# Shaping an antibody against a DUF3892 protein

Our target is a bacterial DUF3892 domain-containing protein, and the sequence here may be just one domain of it. The site spans strands, helices and loops, combining an arginine-bearing stretch near the start of the chain with a largely hydrophobic stretch at its end.

Target sequence: MADARVTCITRQPRKSPHEGITHLGGHGWKRSKAEVIAAIEGRRDTFYLQVAGERSEINVLNGPNGKYLRAYANGQWNDSLLTLPPCI

The binder is an antibody Fv, numbered sequentially along each chain.

Starting design: VH: QVELVQSGAEVKKPGESLKISCKGSGYRFALSVIGWVRQAPGKGLEWMGIILIATDWRRYSPSFQGQVTISADKSISTAYLQWSSLKASDTAMYYCARVLGIYPWSPPGYWGQGTLVTVSS VL: DIALTQPASVSGSPGQSITISCTGTSSDDEDYDYVSWYQQHPGKAPKLMIYEDSKRPSGVSNRFSGSKSGNTASLTISGLQAEDEADYYCSSFDASIIQQVFGGGTKLTVL

The two are predicted to dock like this:
């Protein structure tokens, strides 16, 4: 079970912020949202980010258009995943 | 109220260095995205590049890559645009802008008043 | 890469409606992100008038409306007034360079 740091995201144009995320990436890797969700739900990997000195875990939520990813820290969901730069 | 206050007008000679500033207030600077826009006299708006304050991630439009440096100092809520060696063609109005929300690809929603930079011999 | 093309100038009389176009050069409008529109009076900073193709920020008159069809976004100003005389820019995010892109601008003259 790896604990991977997420440093970038990609998204579809013209979509809501969190639900529009299509990929997550880090140093030397990039995975689709579906791959990341499957890894989390299958307990194969965990994912986190670190922004402004705060660590957040990335977890799966159910939305009206299906599952999506969001950051979680200190007992609360937050928007720090959206602050990450685009993957190249 | 979101405010972006830029440093004053500059008159410089070719080859001189310059660093202009953009101070933010009335919002959480640490999570913001700040862009820089050039407008040469009588010309249109040109997007120069961005900085994501939270991650210190910087990216420049192709025509400005290697021409300027964008930076920030979170402790004083200030972003910067810097030249190491000005050219006469750098004469322009320079705006800083904050995108809507914290979302890096959102459009610029709040604009500074501009800094006029004049470079002539 | 995207390029946004606007007419250099448009004109109208007080009370009329005018439309300013913004046409992308992308081969597929699925590559476009949302279009925004800016108004700039001489010597002033740009002001956001429309974002996400058609949304108005608080404080922007409902005389300003935006739309997009295919590769062309449009800003429509109804009930034209003298103070609407300004330069207008469209913009969109270009994911290939990870930057905003502006159109060349349109000078609106109110006759």
């Amino acid at each position: 079970m790896a604990d991977a740091r997420v440093t970038c995201i990609t998204r579809q144009p013209r979509k809501s912020p969190h639900e529009g995320i299509t990929h997550l990436g880090g140093h030397g890797w990039k995975r689709s949202k579906a791959e990341v969700i499957a890894a989390i739900e299958g307990r194969r990997d965990t994912f986190y980010l670190q922004v402004a000195g705060e660590r957040s875990e990335i977890n799966v939520l159910n939305g009206p258009n299906g599952k999506y990813l969001r950051a979680y820290a200190n007992g609360q969901w937050n928007d720090s995943l959206l602050t990450l730069p685009p993957c190249i | 109220q979101v405010e972006l206050v830029q440093s004053g007008a500059e008159v410089k000679k070719p080859g001189e260095s310059l660093k202009i500033s953009c101070k933010g207030s009335g919002y959480r600077f640490a999570l913001s995205v700040i862009g820089w826009v050039r407008q040469a006299p009588g010309k249109g708006l040109e997007w120069m590049g961005i900085i994501l304050i939270a991650t210190d991630w910087r990216r420049y439009s192709p025509s400005f890559q290697g021409q300027v440096t964008i930076s920030a100092d979170k402790s004083i809520s200030t972003a910067y645009l810097q030249w190491s060696s000005l050219k006469a063609s750098d004469t322009a109005m320079y705006y800083c802008a904050r995108v809507l929300g914290i979302y890096p690809w959102s459009p610029p929603g709040y604009w500074g008043q501009g800094t006029l930079v004049t470079v002539s011999s | 890469d995207i390029a946004l093309t606007q007419p250099a100038s448009v004109s109208g009389s007080p009370g009329q409606s005018i439309t300013i176009s913004c046409t992308g050069t992308s081969s597929d409008d699925e590559d476009y992100d949302y279009v925004s529109w800016y108004q700039q009076h001489p010597g002033k900073a740009p002001k956001l008038m429309i974002y996400e193709d058609s949304k108005r920020p608080s404080g922007v008159s409902n005389r300003f409306s935006g739309s997009k069809s295919g590769n062309t976004a449009s800003l429509t100003i109804s009930g034209l007034q003298a103070e609407d005389e300004a330069d207008y820019y469209c913009s969109s995010f270009d994911a290939s360079i990870i930057q905003q892109v502006f159109g060349g601008g349109t000078k609106l003259t109110v006759l």

All structures and binding outcomes here are computed estimates, with no experiment behind them. Each mutant is built on, and compared with, the best design so far, which we call the baseline.

## The CDR3 loops and their neighbours

Which direction does predicted binding move with heavy-chain L31Y + W105E? Sharply downward. In the baseline, Leu31 in CDR-H1 only grazes target Thr83, while Trp105 in CDR-H3 rests against target Ile9 and Arg11. The mutant cannot be placed reliably on the target. Losing the broad indole ring is a plausible cause, but we cannot separate the substitutions.

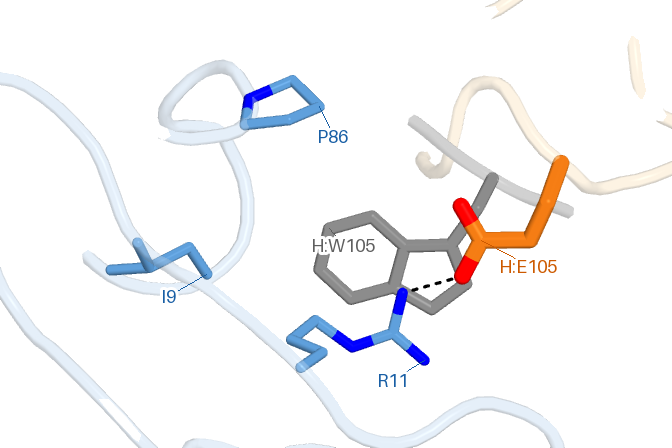
Heavy-chain W105E, with the old side chain gray, the new one orange, and target Ile9, Arg11 and Pro86 blue. In every panel, a dashed line is a polar contact in that particular model; only those that persist from model to model count as bonds in the text.

Is the antibody predicted to bind better with light-chain D29V + A95Q? Yes, better. Position 29 in CDR-L1 makes no lasting contact either way. In CDR-L3, Ala95 had none either, but the longer Gln95 hydrogen-bonds to the backbone of target Arg11 and lies against target Pro13. That added reach may explain the gain, though it is not tested alone. Both substitutions enter the baseline.

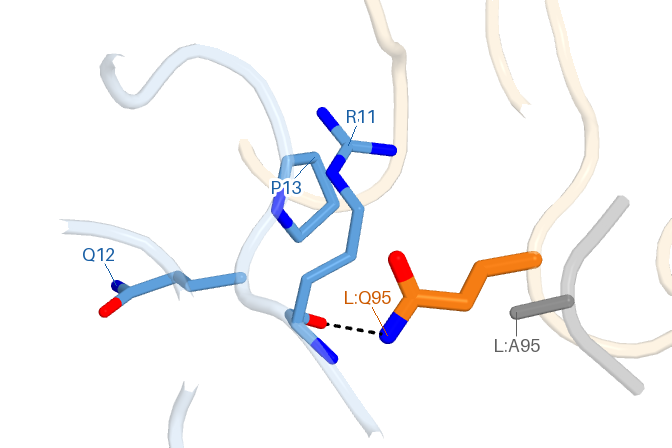
Light-chain A95Q beside target Arg11, Gln12 and Pro13.

Is modelled binding better after light-chain Y32N + F93L, or not? It is worse, so the baseline stays. Before and after, position 32 in CDR-L1 brushes target Pro13 and Arg14, and position 93 in CDR-L3 brushes target Arg11. These contacts do not explain the decline.

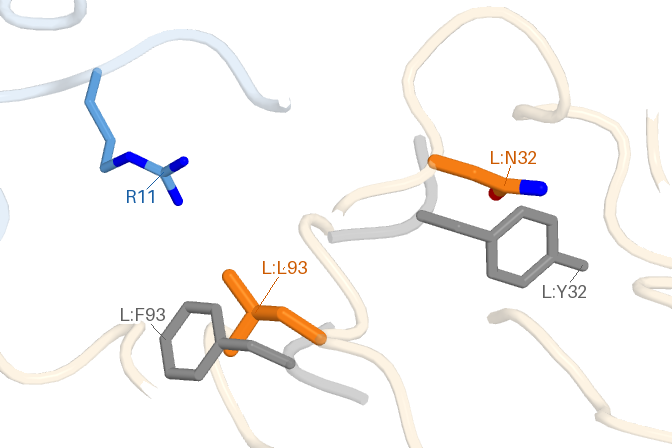
Light-chain Y32N + F93L near target Arg11.

Would the heavy-chain I53L + I102L mutant bind better or worse than the baseline? Better, by prediction, and we carry both forward. Position 53 in CDR-H2 has no steady contact in either form. In CDR-H3, Ile102 lay against target Asp79 and Thr83, whereas Leu102 keeps only Thr83, and nearby heavy-chain Pro104 now meets target Pro86. Moving the side chain's branch point may let the loop settle differently, but neither substitution can claim the credit alone.

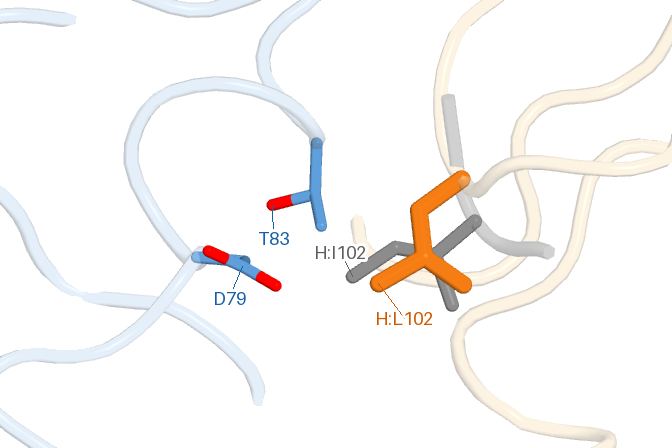
Heavy-chain I102L beside target Asp79 and Thr83.

## The light chain around target Arg14

What is the verdict on light-chain Y32F + Y34Q? Strongly detrimental in the prediction, so neither is kept. In this baseline, Tyr32 hydrogen-bonds through its backbone to target Arg14, and Phe32 does likewise. Tyr34, also in CDR-L1, lies against that arginine and bonds to its backbone. Gln34 retains the packing but loses the bond, which makes it the likelier culprit.

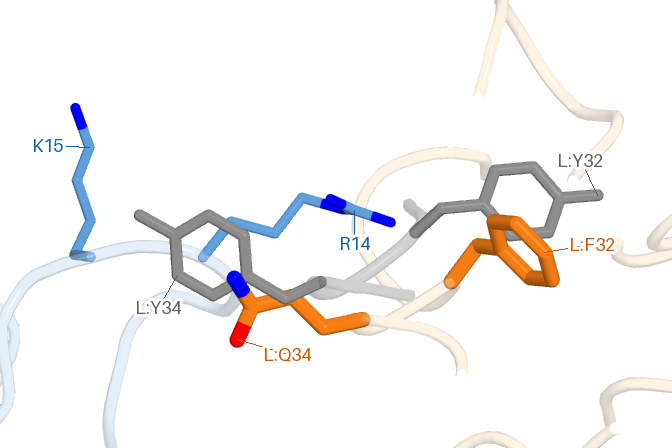
Light-chain Y32F + Y34Q beside target Arg14 and Lys15.

Does light-chain Y34I + D53T reduce affinity? Yes, predicted affinity falls steeply. The pair removes Tyr34's ring and hydroxyl along with the CDR-L2 carboxylate that forms a salt bridge with target Arg14. No dependable bound arrangement emerges, perhaps because that arginine loses both partners at once.

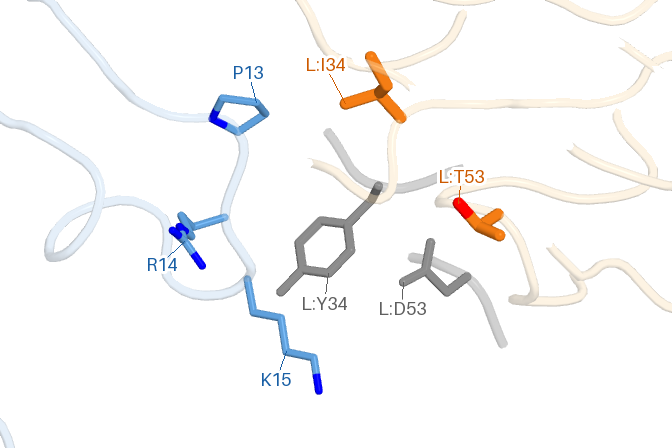
Light-chain Y34I + D53T with target Pro13, Arg14 and Lys15.

Which way does computed binding move with light-chain Y34D? Far downward. An acid beside an arginine sounds attractive, yet Asp34 hardly reaches target Arg14. Light-chain Asp33 also loses its hydrogen bonds to that residue, and light-chain Asp53 loses its salt bridge. Tyrosine probably holds the arginine in place for its neighbours, a job that glutamine, isoleucine and aspartate all seem less suited to.

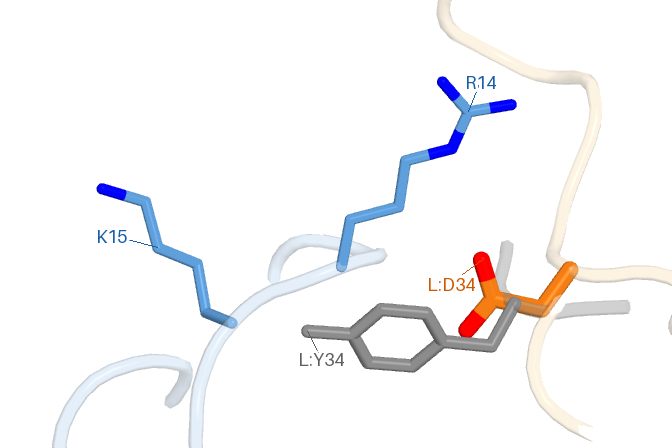
Light-chain Y34D beside target Arg14 and Lys15.

Should we expect better binding with light-chain D33N? No, the prediction is much worse. Asp33 in CDR-L1 forms a salt bridge with target Arg11, sits against Pro13 and hydrogen-bonds with Arg14. Asparagine is nearly the same size but neutral, and the mutant yields no trustworthy pose. We can infer that the carboxylate itself matters.

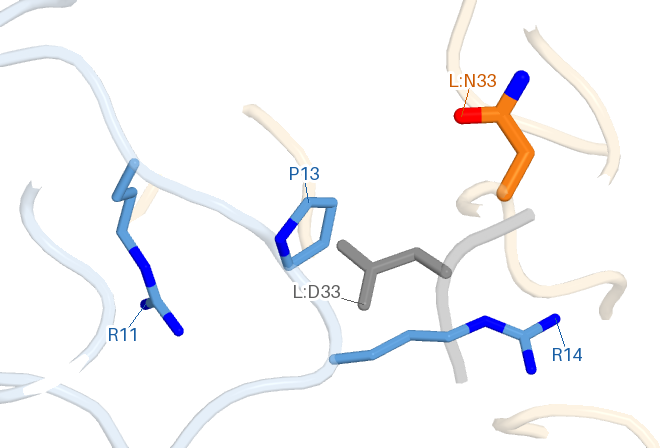
Light-chain D33N with target Arg11, Pro13 and Arg14.

## CDR-H3, CDR-H2 and the hydrophobic surface

Is predicted binding better after heavy-chain W105E + light-chain Q95A, or not? It is far worse. Glu105 gains a salt bridge to target Arg11 but gives up tryptophan's packing against Ile9 and Arg11, while Ala95 loses touch with target Pro13. Light-chain Asp33 loses its own bridge to Arg11 and its bond to the Arg14 backbone. In the heavy chain, Leu102 and Tyr103 pick up target Asp79 and Arg11 respectively, and Pro104 leaves target Pro86. The new acid may simply compete for an arginine that already had a partner.

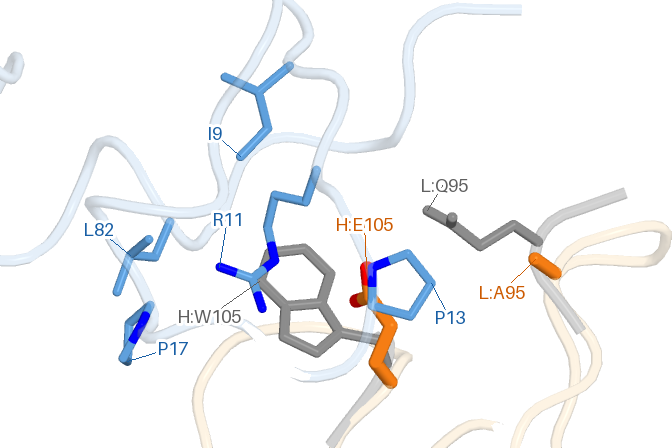
Heavy-chain W105E + light-chain Q95A with target Ile9, Arg11, Pro13, Pro17 and Leu82.

Would the heavy-chain L102R + light-chain Y32R mutant bind better or worse than the baseline? Worse, as modelled. Arg102 still lies against target Thr83, and Arg32 keeps the backbone bond to target Arg14, but light-chain Asp33 loses its bond to Arg14's backbone. Extra positive charge may be unwelcome near the target's arginines.

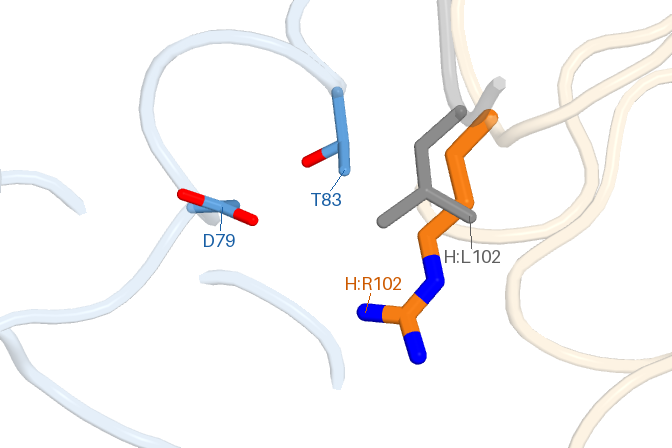
Heavy-chain L102R near target Asp79 and Thr83.

And the verdict on heavy-chain R59I + light-chain I98V? Predicted to be detrimental. Position 59 in CDR-H2 loses its glancing contact with target Ile88. The shorter Val98 in CDR-L3 still meets target Pro86, but heavy-chain Pro104 no longer does. Looser packing around the target's tail is a reasonable reading.

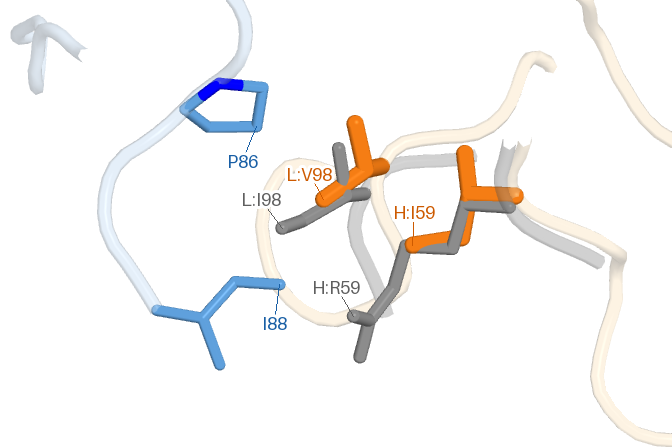
Heavy-chain R59I + light-chain I98V beside target Pro86 and Ile88.

Does heavy-chain L102R alone reduce affinity? Yes, computed affinity decreases, so this substitution is unfavourable even without light-chain Y32R. Leucine and arginine both rest on target Thr83, leaving no change in contacts to explain it. Arginine finds no salt bridge with target Asp79, so it may shed water without compensation, a cost that leucine and isoleucine would largely avoid.

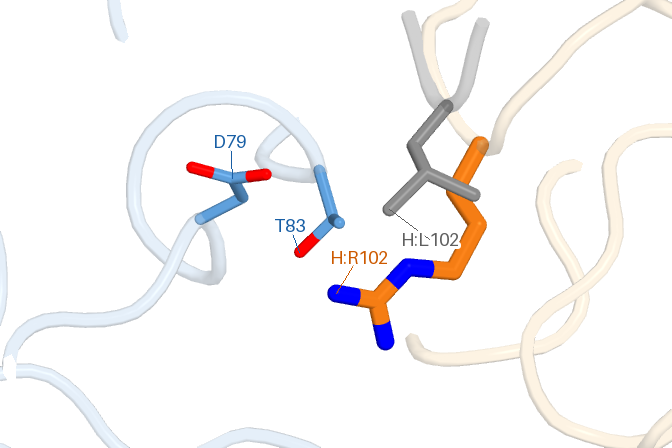
Heavy-chain L102R with target Asp79 and Thr83.

Where does predicted binding go with heavy-chain A54R + W57R? Steeply downward. In the baseline's CDR-H2, Ala54 skims target Val51, Ala52 and Thr83, and Trp57 covers target Pro85 and Pro86. The mutant has no convincing placement. Aromatic faces suit proline rings, so losing tryptophan may hurt, as may putting a long, charged side chain where alanine sat.

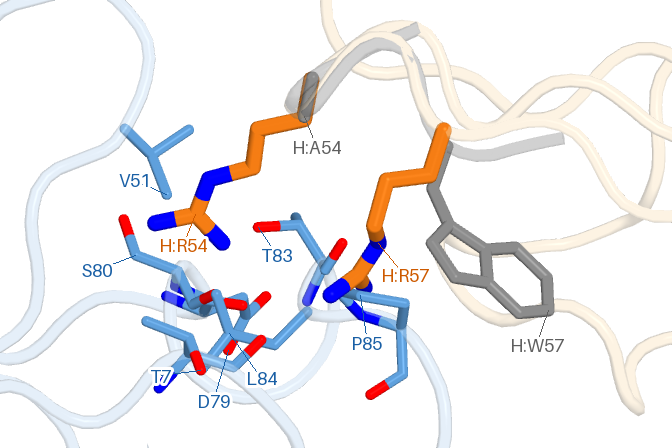
Heavy-chain A54R + W57R laid onto the baseline's pose, near target Val51, Thr83, Leu84 and Pro85.

## Between target Arg11 and Pro86

Does the modelled antibody bind better with light-chain Q95W? No, much worse. Gln95 lies against target Pro13, while Trp95 reaches Arg11 and Pro86 as well, so the contacts alone do not explain the loss. Perhaps this spot suits a slender polar side chain, with alanine too short and tryptophan too bulky.

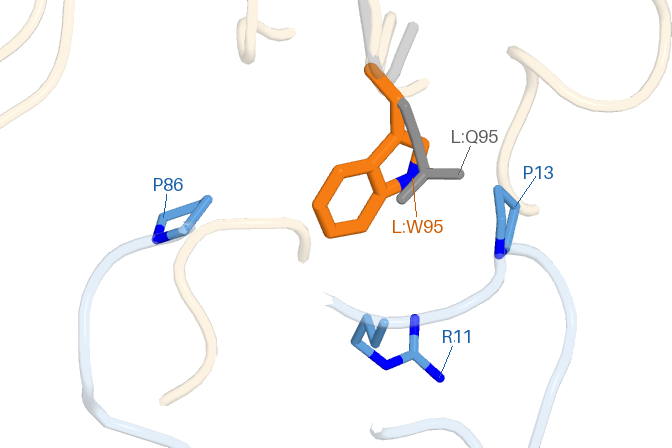
Light-chain Q95W beside target Arg11, Pro13 and Pro86.

Is binding expected to be better after heavy-chain A54V + light-chain Q95W, or not? It is predicted to be far worse. Val54 trades alanine's light touches for packing against target Val51, heavy-chain Arg59 settles against target Ile88, and Trp95 repeats its wider contacts. The added packing does not rescue the tryptophan mutant, and valine's own effect remains unknown.

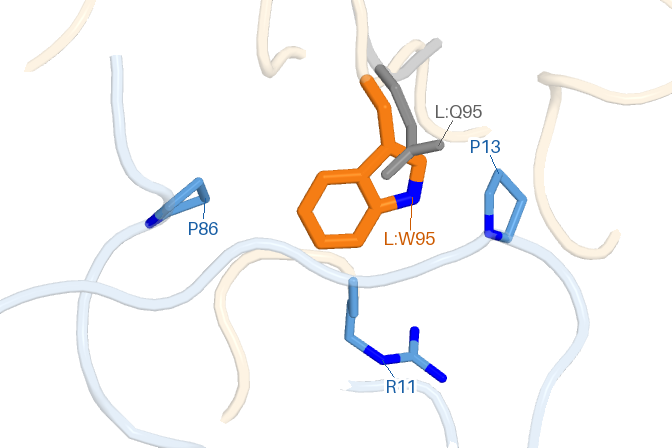
Light-chain Q95W with target Arg11, Pro13 and Pro86.

Would the heavy-chain A54W + light-chain D33W mutant bind better or worse than the baseline? Far worse, by prediction, and its position on the target is uncertain. Trp33 cannot reproduce aspartate's salt bridge to target Arg11, which fits what asparagine showed us. Trp54 may also crowd the surface around target Val51.

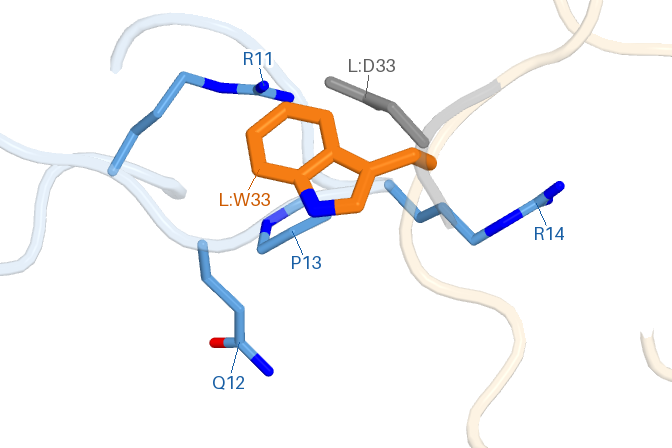
Light-chain D33W laid onto the baseline's pose, with target Arg11, Gln12, Pro13 and Arg14.

What is the verdict on heavy-chain P104Y? Strongly beneficial in the prediction, and it joins the baseline. Pro104 met only target Pro86, whereas Tyr104 spans Arg11, Pro85 and Pro86. Heavy-chain Trp105 now reaches target Pro17 and light-chain Gln95 gains a hydrogen bond to target Arg11, although light-chain Tyr32 loses its backbone bond to target Arg14. This substitution stands alone, so it earns the credit. Its ring probably fills space between the two stretches of the site.

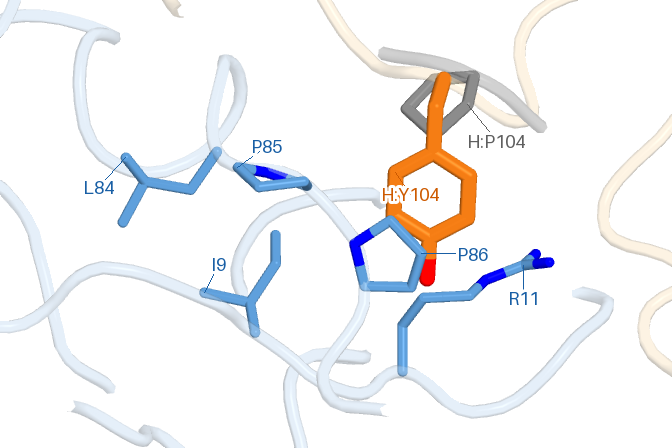
Heavy-chain P104Y with target Ile9, Arg11, Leu84, Pro85 and Pro86.

Does heavy-chain Y104Q + light-chain D53N reduce affinity? Yes, predicted affinity drops greatly, and the baseline stands. Gln104 loses target Arg11 and only grazes Leu82, Leu84, Pro85 and Pro86. Neutral Asn53 loses the salt bridge to target Arg14, which also loses its bond to light-chain Asp33's backbone and its contact with the like-charged light-chain Lys68. Both regions are disturbed, so we cannot divide the blame.

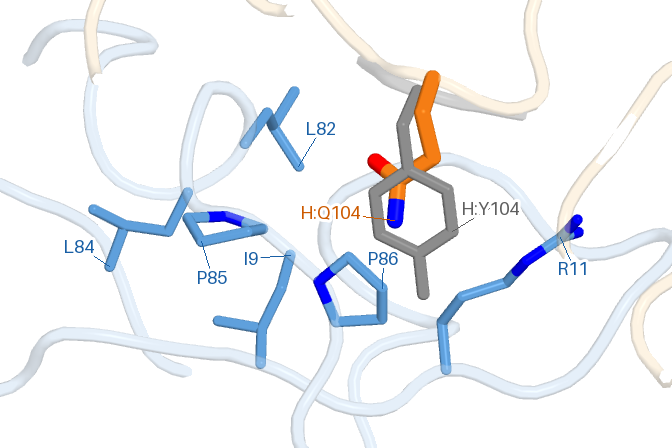
Heavy-chain Y104Q with target Ile9, Arg11, Leu82, Leu84, Pro85 and Pro86.

## The whole interface

The best design carries heavy-chain I53L + I102L + P104Y and light-chain D29V + A95Q. It is predicted to bind far better than the starting antibody, with a confidently modelled interface.

Final design: VH: QVELVQSGAEVKKPGESLKISCKGSGYRFALSVIGWVRQAPGKGLEWMGIILLATDWRRYSPSFQGQVTISADKSISTAYLQWSSLKASDTAMYYCARVLGLYYWSPPGYWGQGTLVTVSS VL: DIALTQPASVSGSPGQSITISCTGTSSDVEDYDYVSWYQQHPGKAPKLMIYEDSKRPSGVSNRFSGSKSGNTASLTISGLQAEDEADYYCSSFDQSIIQQVFGGGTKLTVL

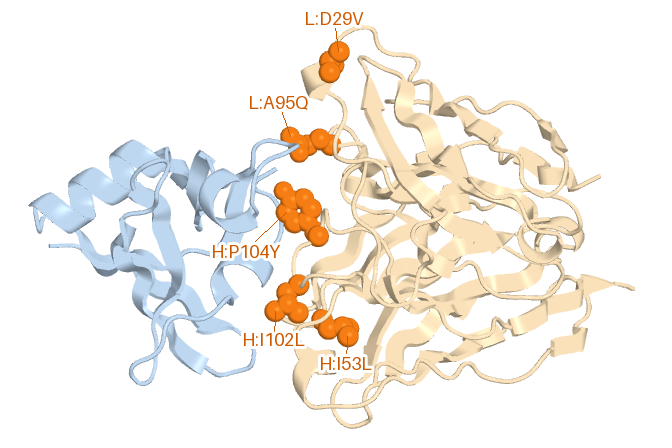
The final complex, with the target pale blue, the binder pale orange and side chains that differ from the start as orange spheres.

So what does this target want? Around its Arg11 and Arg14, the predictions favor a precise polar arrangement from the light chain: aspartate at 33, tyrosine at 34 and, on evidence from paired substitutions, aspartate at 53 and glutamine at 95.

From the heavy chain they favor aromatic packing, most clearly Tyr104 across target Arg11, Pro85 and Pro86. Heavy-chain Trp105 covers target Ile9, Arg11 and Pro17, and Trp57 covers the target's tail, though neither tryptophan is tested alone. Heavy-chain Leu52, Tyr103 and an uncharged Leu102, together with light-chain Ile98, extend that surface.

The predictions argue against arginine at heavy-chain 102, tryptophan at light-chain 95 and, less certainly, bulk at heavy-chain 54. They also discourage trading an aromatic ring for an acid merely because a target arginine is near. They favor added packing that leaves the existing salt bridges in place.